# Substitutions in a nanobody modelled against a DUF7674 protein

The target is a DUF7674 domain-containing protein from Pseudomonadota.

Target sequence: METSCREFIDVLIQHSSRMRAVYHETVDYWSPDAPPATTLFAELGDKIAEDSGAEKNGINSEVFRLIEAAMTSGNDKLVTAVATGLIEAIAARISEDEQMRQRILPRLGEQSRKHLDAWLAG

Starting nanobody (VHH), numbered sequentially along the chain: EVQLVESGGGLVQPGGSLRLSCAASGGLSGTKYIGWFRQAPGKEREFVAAIRLAYGNTAYADSVKGRFTISADNSKNTAYLQMNSLKPEDTAVYYCAKYDLSGTKDWGQGTLVTVSS

The predicted pose of the binder on its target:
């Protein structure tokens, strides 16, 4: 996994036990092979959508700040992994659930929302 | 016991195409991912492609991006790997793997792909 993506994951799982649980579950499912970066980011995004959609405060607000920081980082590999893995997984979940959409959209930063909106428009 | 059967391997010239199939005899119910891996003689097994069945998210190794496409047909309980613009370095035994929601990983027996003049 590219270094900036690994560093992002390390910080993310320090700030969220739910993200840490998903990280370890995904690594375990793929063992002895490493999960592909895009797949790991998609699992994280799926959990963010599921927990944020079900509960108003299900996922720590710092997670959303870290996602937006990654999207504004200028690191092409990190931005691609977050955008195409994590954010698109969120977009897929909210496209099927309006209540989830309403709970999650206000929590996304500007660059994250721009990518999500572009993906949903097709 | 769920069995995975790969097919579609063979000998092909550089620049050619092959389509690999991975049929799941127990079906794809409860499956989270299907992945393709390959192992060339004397090398470690490497990741090729994966698809997350719930939403169709795909991932590819850098060495195959733009040339290979993974897909799944749930009605046929089969995943596919379309391989285009094949190169000699794509020569390997290709394995499919199924990852289910219970944390179980199942492997097929492999299918040989040889890319040679």
């Amino acid at each position: 996994m590219e270094t900036s993506c690994r560093e992002f994951i390390d910080v993310l799982i320090q700030h969220s036990s739910r993200m840490r649980a998903v990280y370890h579950e995904t690594v375990d499912y793929w063992s002895p092979d490493a999960p592909p970066a895009t797949t790991l980011f998609a699992e994280l995004g799926d959990k963010i959508a599921e927990d944020s959609g079900a509960e108003k405060n299900g996922i720590n607000s710092e997670v959303f700040r870290l996602i937006e920081a990654a999207m504004t980082s200028g690191n092409d590999k990190l931005v691609t992994a977050v955008a195409t893995g994590l954010i698109e997984a969120i977009a897929a979940r909210i496209s099927e659930d309006e209540q989830m959409r309403q709970r999650i959209l206000p929590r996304l930063g500007e660059q994250s929302r721009k990518h999500l909106d572009a993906w949903l428009a097709g | 016991e769920v069995q995975l059967v790969e097919s579609g391997g063979g000998l092909v010239q550089p620049g050619g195409s092959l389509r690999l199939s991975c049929a799941a005899s127990g079906g794809l119910s409860g499956t989270k991912y299907i992945g393709w891996f390959r192992q060339a003689p004397g090398k470690e097994r490497e990741f090729v492609a994966a698809i997350r069945l719930a939403y169709g998210n795909t991932a590819y190794a850098d060495s195959v991006k733009g040339r290979f496409t993974i897909s799944a047909d749930n009605s046929k309980n089969t995943a596919y790997l379309q391989m285009n613009s094949l190169k000699p370095e794509d020569t390997a035994v290709y394995y499919c793997a199924k990852y289910d929601l219970s944390g179980t990983k199942d492997w097929g027996q492999g299918t040989l792909v040889t890319v040679s003049s």

None of these binders has been made or assayed, and all structures and effects on binding are computed predictions.

## The CDR1 and CDR2 loops

The first mutant, p.Arg52Gly, removes a long, positively charged side chain from CDR2. The starting design, which serves as the reference, cannot be placed reliably on the target, so Arg52 has no assignable partners. In this variant, predicted recognition of the target is poorer than in the reference. Its placement is also uncertain, leaving lost charge and added loop flexibility as possible causes only.

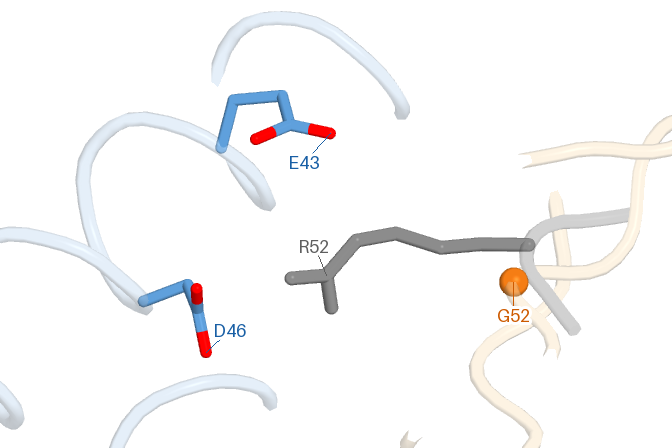
Position 52 in p.Arg52Gly with target Glu43 and Asp46; in the close-ups, old side chains are gray, new ones orange and target residues blue. Each close-up shows one of several predicted models, with close polar atoms joined by dashes; only those that persist from model to model count as bonds in the text.

The substitution p.Lys32Asp reverses a charge in CDR1, where the lysine likewise has no established contacts. It is predicted to weaken the interaction with the target. No dependable binding mode emerges, although a negative charge may be a poor match for a target rich in acidic residues.

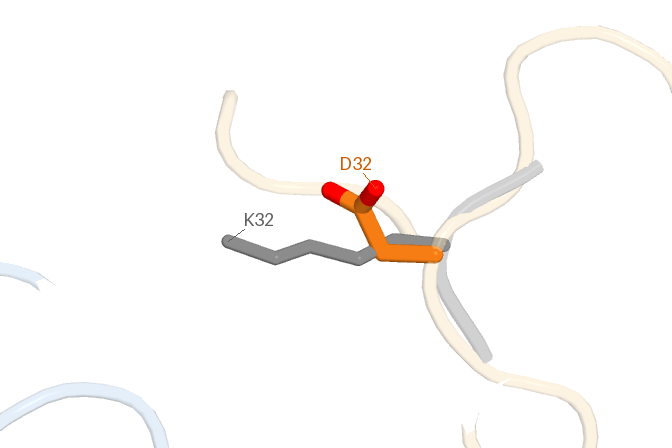
The p.Lys32Asp site, with the old binder laid onto the new pose and no target residue near enough to draw.

Next door in CDR1, p.Tyr33His exchanges a tyrosine with no known partners for a smaller, more polar ring. Computed affinity decreases relative to the reference. The complex remains ill defined, so the decrease cannot be traced to a contact.

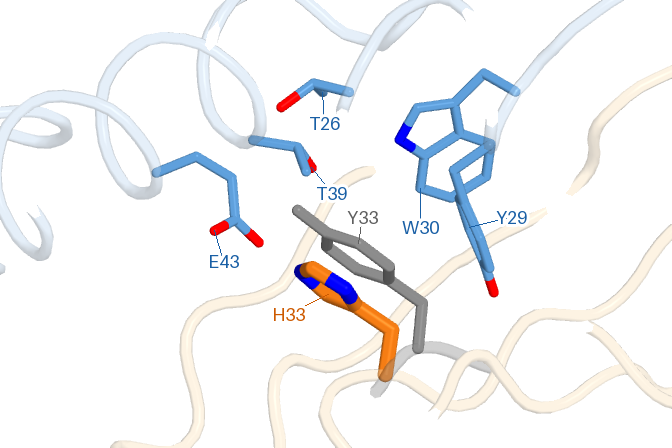
The p.Tyr33His site with target Thr26, Tyr29, Trp30, Thr39 and Glu43.

The double mutant p.Lys32Ala/p.Tyr55Asn shortens a side chain in each of CDR1 and CDR2, neither with a defined place on the target. With both substitutions made, binding is expected to be poorer. The model again settles on no clear pose, and the two effects cannot be separated.

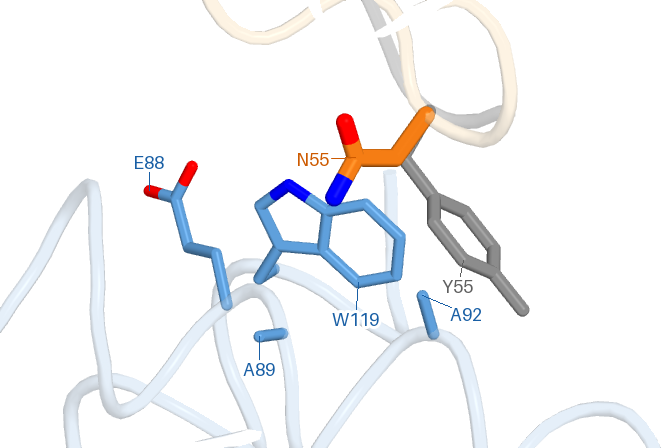
The p.Tyr55Asn site, with the old binder laid onto the new pose, and target Glu88, Ala89, Ala92 and Trp119.

In p.Asn57Tyr, a large aromatic residue replaces a small CDR2 amide whose contacts are unresolved. In this model, the substitution appears to leave the binder far better at binding the target, and the mutant becomes the reference. A well-defined complex now appears, in which Tyr57 lies against target Ala42, Asp46 and Ala89 and hydrogen-bonds to Asp46. Alanines leave room on a helix surface for a broad ring, and covering them while reaching a carboxylate plausibly anchors the loop.

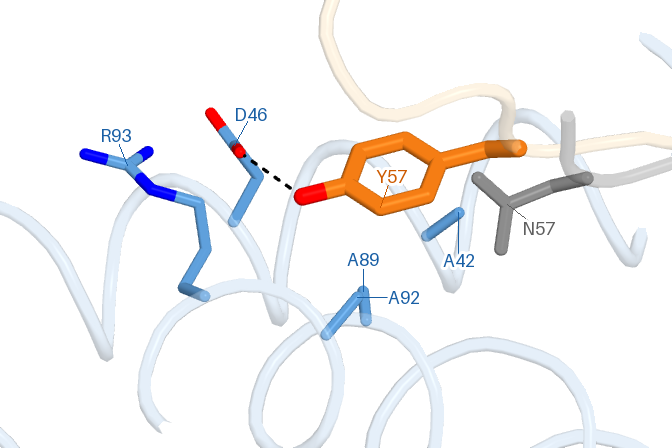
The p.Asn57Tyr site with target Ala42, Asp46, Ala89, Ala92 and Arg93.

## CDR3 and the neighbouring loops

The mutant p.Leu101Lys puts a positive charge in CDR3, where the leucine hydrogen-bonds through its backbone to target Tyr29. Modelled recognition of the target is much poorer than in the reference, which keeps Leu101. The lysine preserves the backbone bond, and binder Tyr57 even gains a hydrogen bond to the backbone of target Ala89. These contacts do not explain the loss.

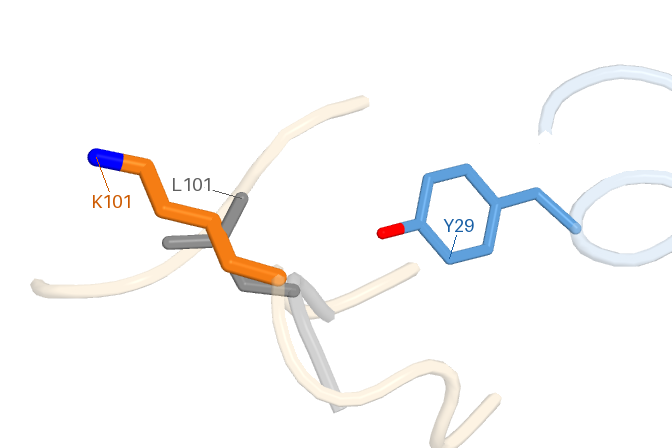
The p.Leu101Lys site with target Tyr29.

The pair p.Lys32Phe/p.Ala59Ser alters two contact residues. In CDR1, Lys32 rests on target Tyr29 and forms a salt bridge with Glu43, while in CDR2, Ala59 sits against target Pro36 and Thr38. Together the substitutions are predicted to weaken the interaction greatly. The binder no longer docks in a reliable position. Phenylalanine cannot form the salt bridge and serine brings a hydroxyl to a largely nonpolar contact, so either or both could be responsible.

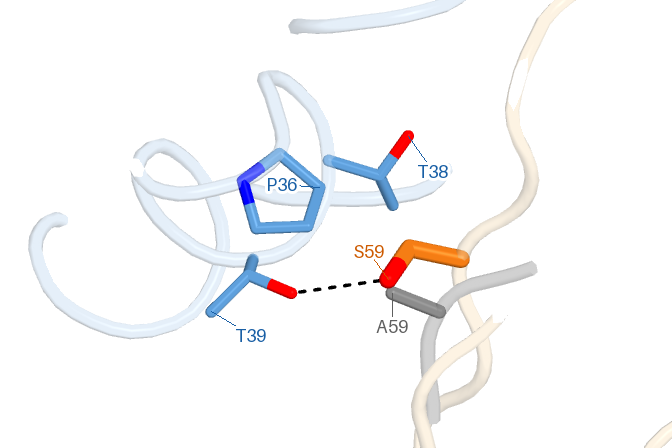
The p.Ala59Ser site with target Pro36, Thr38 and Thr39.

The substitution p.Tyr33Arg replaces the CDR1 ring that nestles among target Tyr29, Trp30 and Thr39 and hydrogen-bonds to Glu43. Predicted affinity falls sharply relative to the reference. New contacts cannot be assigned because the pose becomes uncertain. Arginine could in principle pair with Glu43, but this result and the earlier histidine suggest that the site needs tyrosine's combination of ring size and hydroxyl.

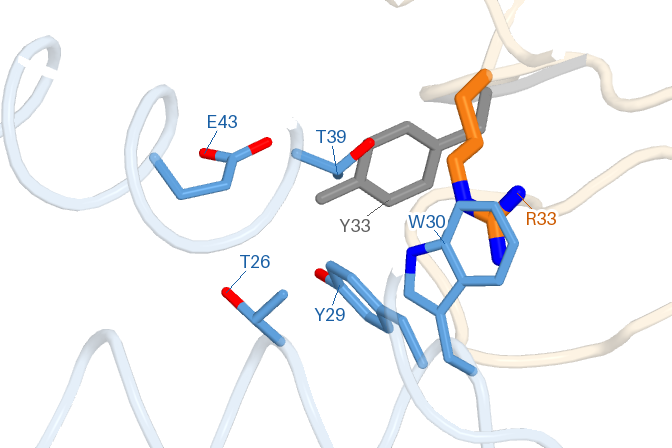
The p.Tyr33Arg variant laid onto the earlier design's pose, with target Thr26, Tyr29, Trp30, Thr39 and Glu43.

In CDR3, p.Asp100Trp exchanges an acidic residue that only grazes target Tyr29 for a bulky aromatic one. With this substitution, binding is expected to be better, and the mutant is adopted as the reference. Trp100 makes equally marginal contact with Tyr29, so new packing does not account for the gain. Removing a negative charge near an acidic surface may help, as may a change in the shape of the loop.

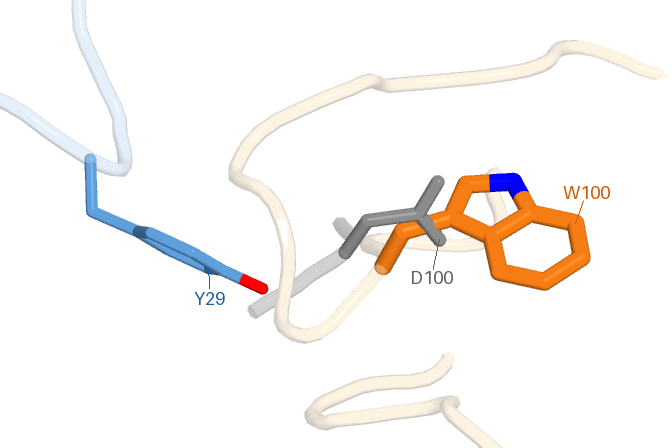
The p.Asp100Trp site with target Tyr29.

## CDR2 position 57 and the rest of the binding face

The mutant p.Tyr57Phe/p.Ala59Leu makes CDR2 more hydrophobic. It removes the hydroxyl from Tyr57, which contacts target Ala42 and Ala89 and hydrogen-bonds to Asp46, and enlarges Ala59, which touches target Pro36. In this model, the pair appears to leave the binder far worse at binding the target. A defined complex is no longer obtained. Loss of the hydrogen bond and crowding at Pro36 are both plausible, but neither is tested alone.

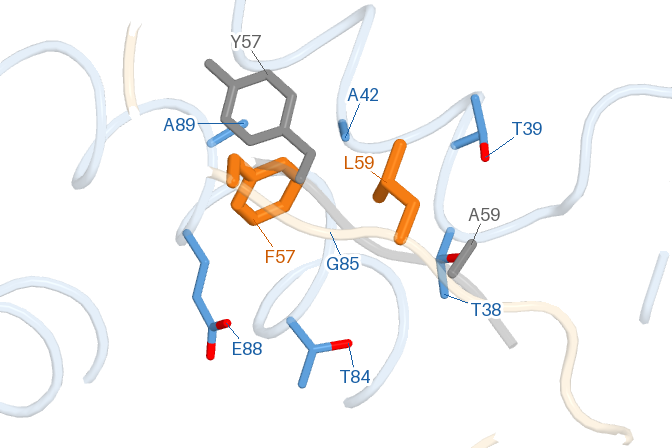
The p.Tyr57Phe/p.Ala59Leu sites with target Thr38, Thr39, Ala42, Thr84, Gly85, Glu88 and Ala89.

The pair p.Tyr99Phe/p.Leu101Lys changes CDR3, where Tyr99 lies against target Tyr29 and Trp30 and Leu101 now only brushes Tyr29. Predicted recognition improves over the reference, and both substitutions are carried forward. Phe99 keeps the aromatic contacts and Lys101 stays peripheral. Binder Gly103 gains a backbone-to-backbone hydrogen bond with target Asp28, while binder Arg52 loses its packing against target Glu43.

The loop may seat differently, but neither substitution can take the credit alone. Since p.Leu101Lys was strongly unfavorable in the model with Tyr99 and Asp100, its effect may depend on its neighbours.

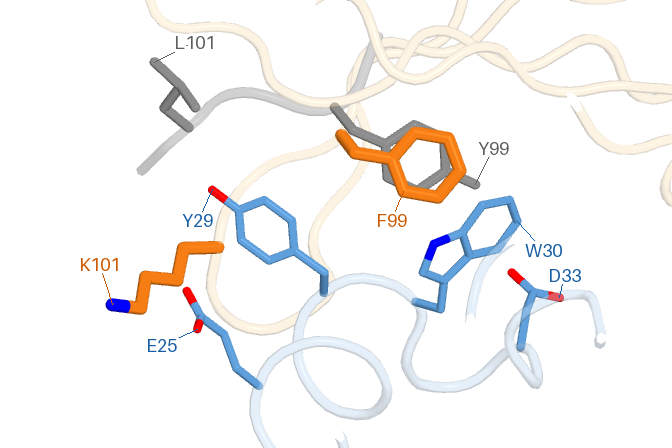
The p.Tyr99Phe/p.Leu101Lys sites with target Glu25, Tyr29, Trp30 and Asp33.

The substitution p.Tyr57His shrinks the CDR2 ring that spans target Ala42, Asp46 and Ala89. It is predicted to weaken the interaction. His57 contacts target Thr38 and Ala42, giving up Ala89 and the hydrogen bond to Asp46, probably because it lacks the reach. Elsewhere, binder Arg52 regains its packing on target Glu43 and binder Lys105 hydrogen-bonds to the backbone of target Ser31, apparently without compensating.

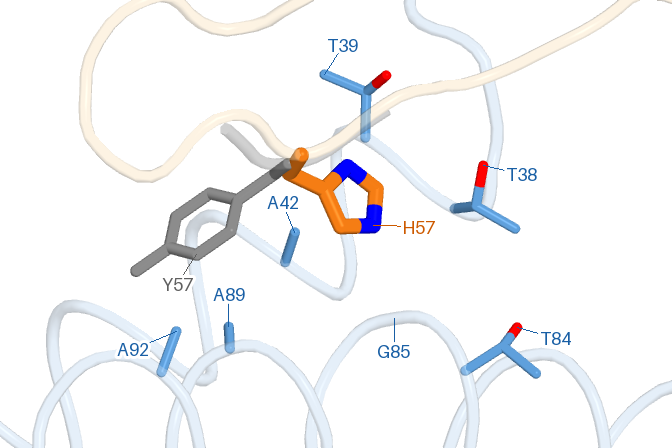
The p.Tyr57His site with target Thr38, Thr39, Ala42, Thr84, Gly85, Ala89 and Ala92.

The CDR1 substitution p.Tyr33Arg is now made in the reference with the altered CDR3, where Tyr33 still contacts target Tyr29, Trp30 and Thr39 and hydrogen-bonds to Glu43. Computed affinity is greatly decreased. The binder again has no dependable orientation, suggesting that the CDR3 changes have not reduced its reliance on this tyrosine.

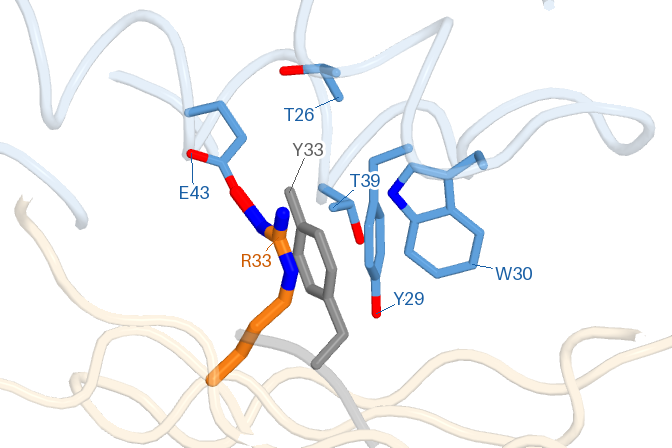
The p.Tyr33Arg site with target Thr26, Tyr29, Trp30, Thr39 and Glu43.

In p.Tyr57Arg, a flexible cation replaces the ring that covers target Ala42 and Ala89 and hydrogen-bonds to Asp46. With arginine here, binding is expected to be poorer. Arg57 touches Ala42 and forms a salt bridge with Asp46, but it leaves Ala89, and binder Arg52 loses its own bridge to Asp46. The new ion pair thus seems to displace an existing one.

The rest of the interface shifts too. Binder Tyr55 moves from target Glu96 to Asp46, and binder Lys105 loses its bridge to target Asp33. Binder Lys32 gains a bridge to target Glu25, and Arg52 packs against target Glu43.

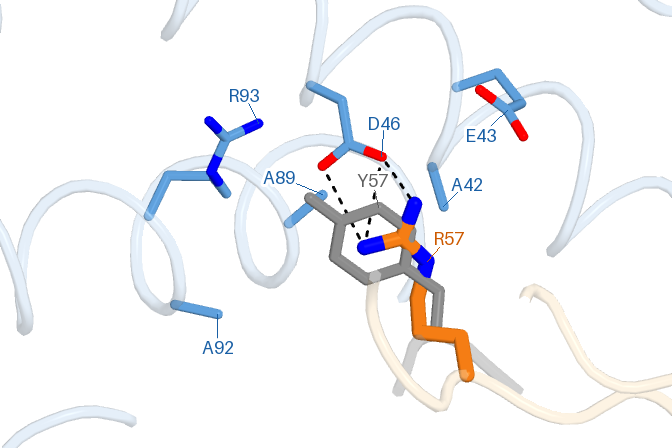
The p.Tyr57Arg site with target Ala42, Glu43, Asp46, Ala89, Ala92 and Arg93.

## CDR3 and the remaining contact positions

The mutant p.Phe99Leu replaces the CDR3 ring lying against target Tyr29 and Trp30 with an aliphatic side chain. In this model, it appears to leave the binder about as good at binding the target, and the reference keeps Phe99. Leucine contacts the same residues, and binder Lys105 adds packing against target Asp33. Hydrophobic bulk therefore seems to matter more here than aromaticity.

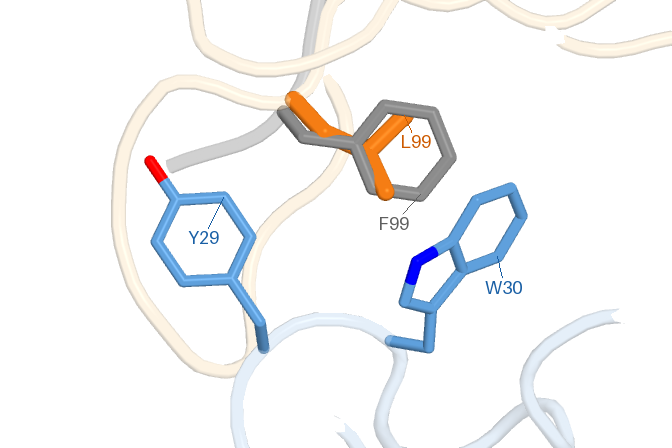
The p.Phe99Leu site with target Tyr29 and Trp30.

The substitution p.Ser102Asp introduces a negative charge in CDR3, where the serine makes glancing contact with target Asp28. Predicted recognition is poorer than in the reference. Asp102 has no lasting partner, binder Gly103 loses its backbone bond to Asp28, and binder Lys105 loses both its hydrogen bond to the target Trp30 backbone and its salt bridge to Asp33.

In their place, the binder Phe99 backbone hydrogen-bonds to target Tyr29, Lys105 bonds to the backbone of the same tyrosine, and Arg52 packs against target Glu43. Repulsion between Asp102 and target Asp28 plausibly pushes the loop into this less favorable arrangement.

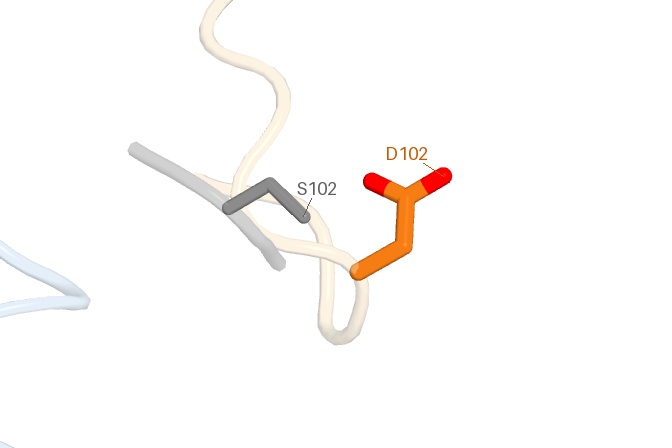
The p.Ser102Asp site, with the old binder laid onto the new pose and no target residue within drawing range.

In CDR2, p.Tyr57Ser retains a hydroxyl but removes the ring that carries it across target Ala42 and Ala89 to Asp46. The substitution is predicted to weaken the interaction greatly. Ser57 scarcely reaches target Thr38 and Ala42. Binder Arg52 adds packing against target Glu43 and Asp46, and binder Lys105 bonds to the target Ser31 backbone. The alanine patch is left largely uncovered, which may explain why serine fares worse than histidine or arginine.

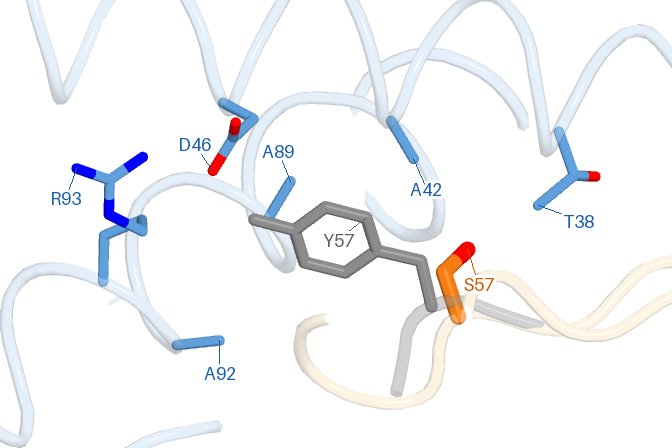
The p.Tyr57Ser site with target Thr38, Ala42, Asp46, Ala89, Ala92 and Arg93.

The double mutant p.Lys32Trp/p.Arg52Thr removes a positive charge from each of CDR1 and CDR2. Lys32 rests on target Tyr29 and pairs with Glu43, and Arg52 forms salt bridges with target Glu43 and Asp46. Computed affinity drops steeply relative to the reference. No reliable pose survives, probably because this acidic patch loses its charged partners, although the share of each substitution is unknown.

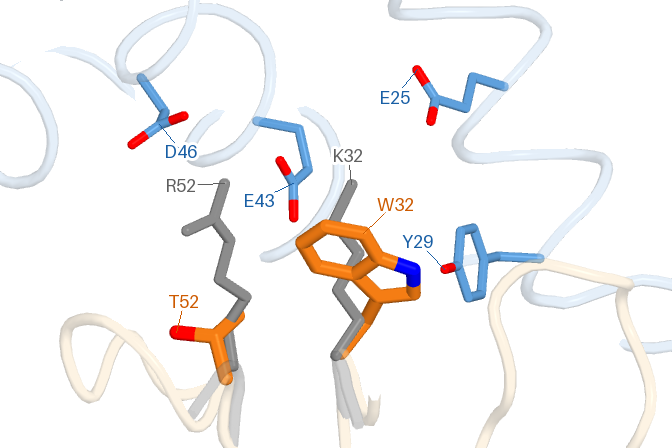
The p.Lys32Trp/p.Arg52Thr variant laid onto the earlier design's pose, with target Glu25, Tyr29, Glu43 and Asp46.

## The whole interface

The best design is p.Asn57Tyr/p.Tyr99Phe/p.Asp100Trp/p.Leu101Lys. It is predicted to bind far better than the starting nanobody, through a confidently modelled interface.

Final sequence: EVQLVESGGGLVQPGGSLRLSCAASGGLSGTKYIGWFRQAPGKEREFVAAIRLAYGYTAYADSVKGRFTISADNSKNTAYLQMNSLKPEDTAVYYCAKFWKSGTKDWGQGTLVTVSS

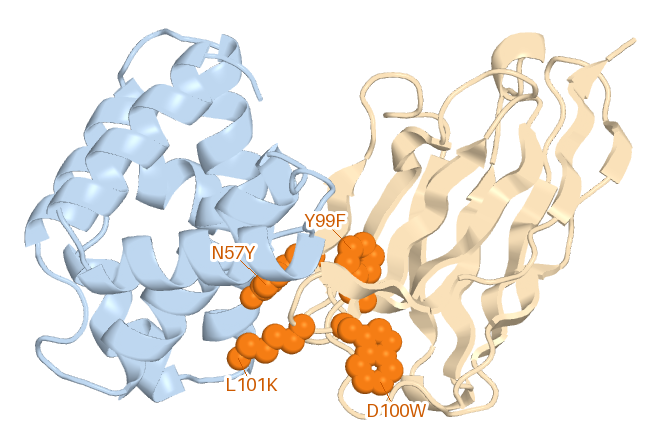
The final complex, with the target pale blue, the binder pale orange and the side chains that differ from the start as orange spheres.

The predictions favor tyrosine at binder position 57, where it covers target Ala42 and Ala89 and hydrogen-bonds to Asp46. They also favor tyrosine at 33, against target Tyr29, Trp30 and Thr39 and bonded to Glu43. Position 99 meets the same target aromatics and accepts phenylalanine or leucine. Positive charges at 32 and 52 suit target Glu43, with Arg52 also engaging Asp46.

In CDR3, tryptophan is preferred to aspartate at 100, and Lys101 is supported only alongside Phe99 and Trp100. Binder Gly103 and Lys105 hold the target stretch from Asp28 to Asp33. Binder Arg45 also pairs with target Asp33, Phe47 and Ala50 meet Trp30, Phe47 and Ala59 meet Pro36, and Tyr55 contacts Arg93 and Glu96, but none of these supporting residues was varied alone.

The predictions argue against aspartate at binder positions 32, 100 and 102, against removing the charges at 32 and 52, and against replacing either Tyr33 or Tyr57, even with an arginine that might pair with a nearby carboxylate.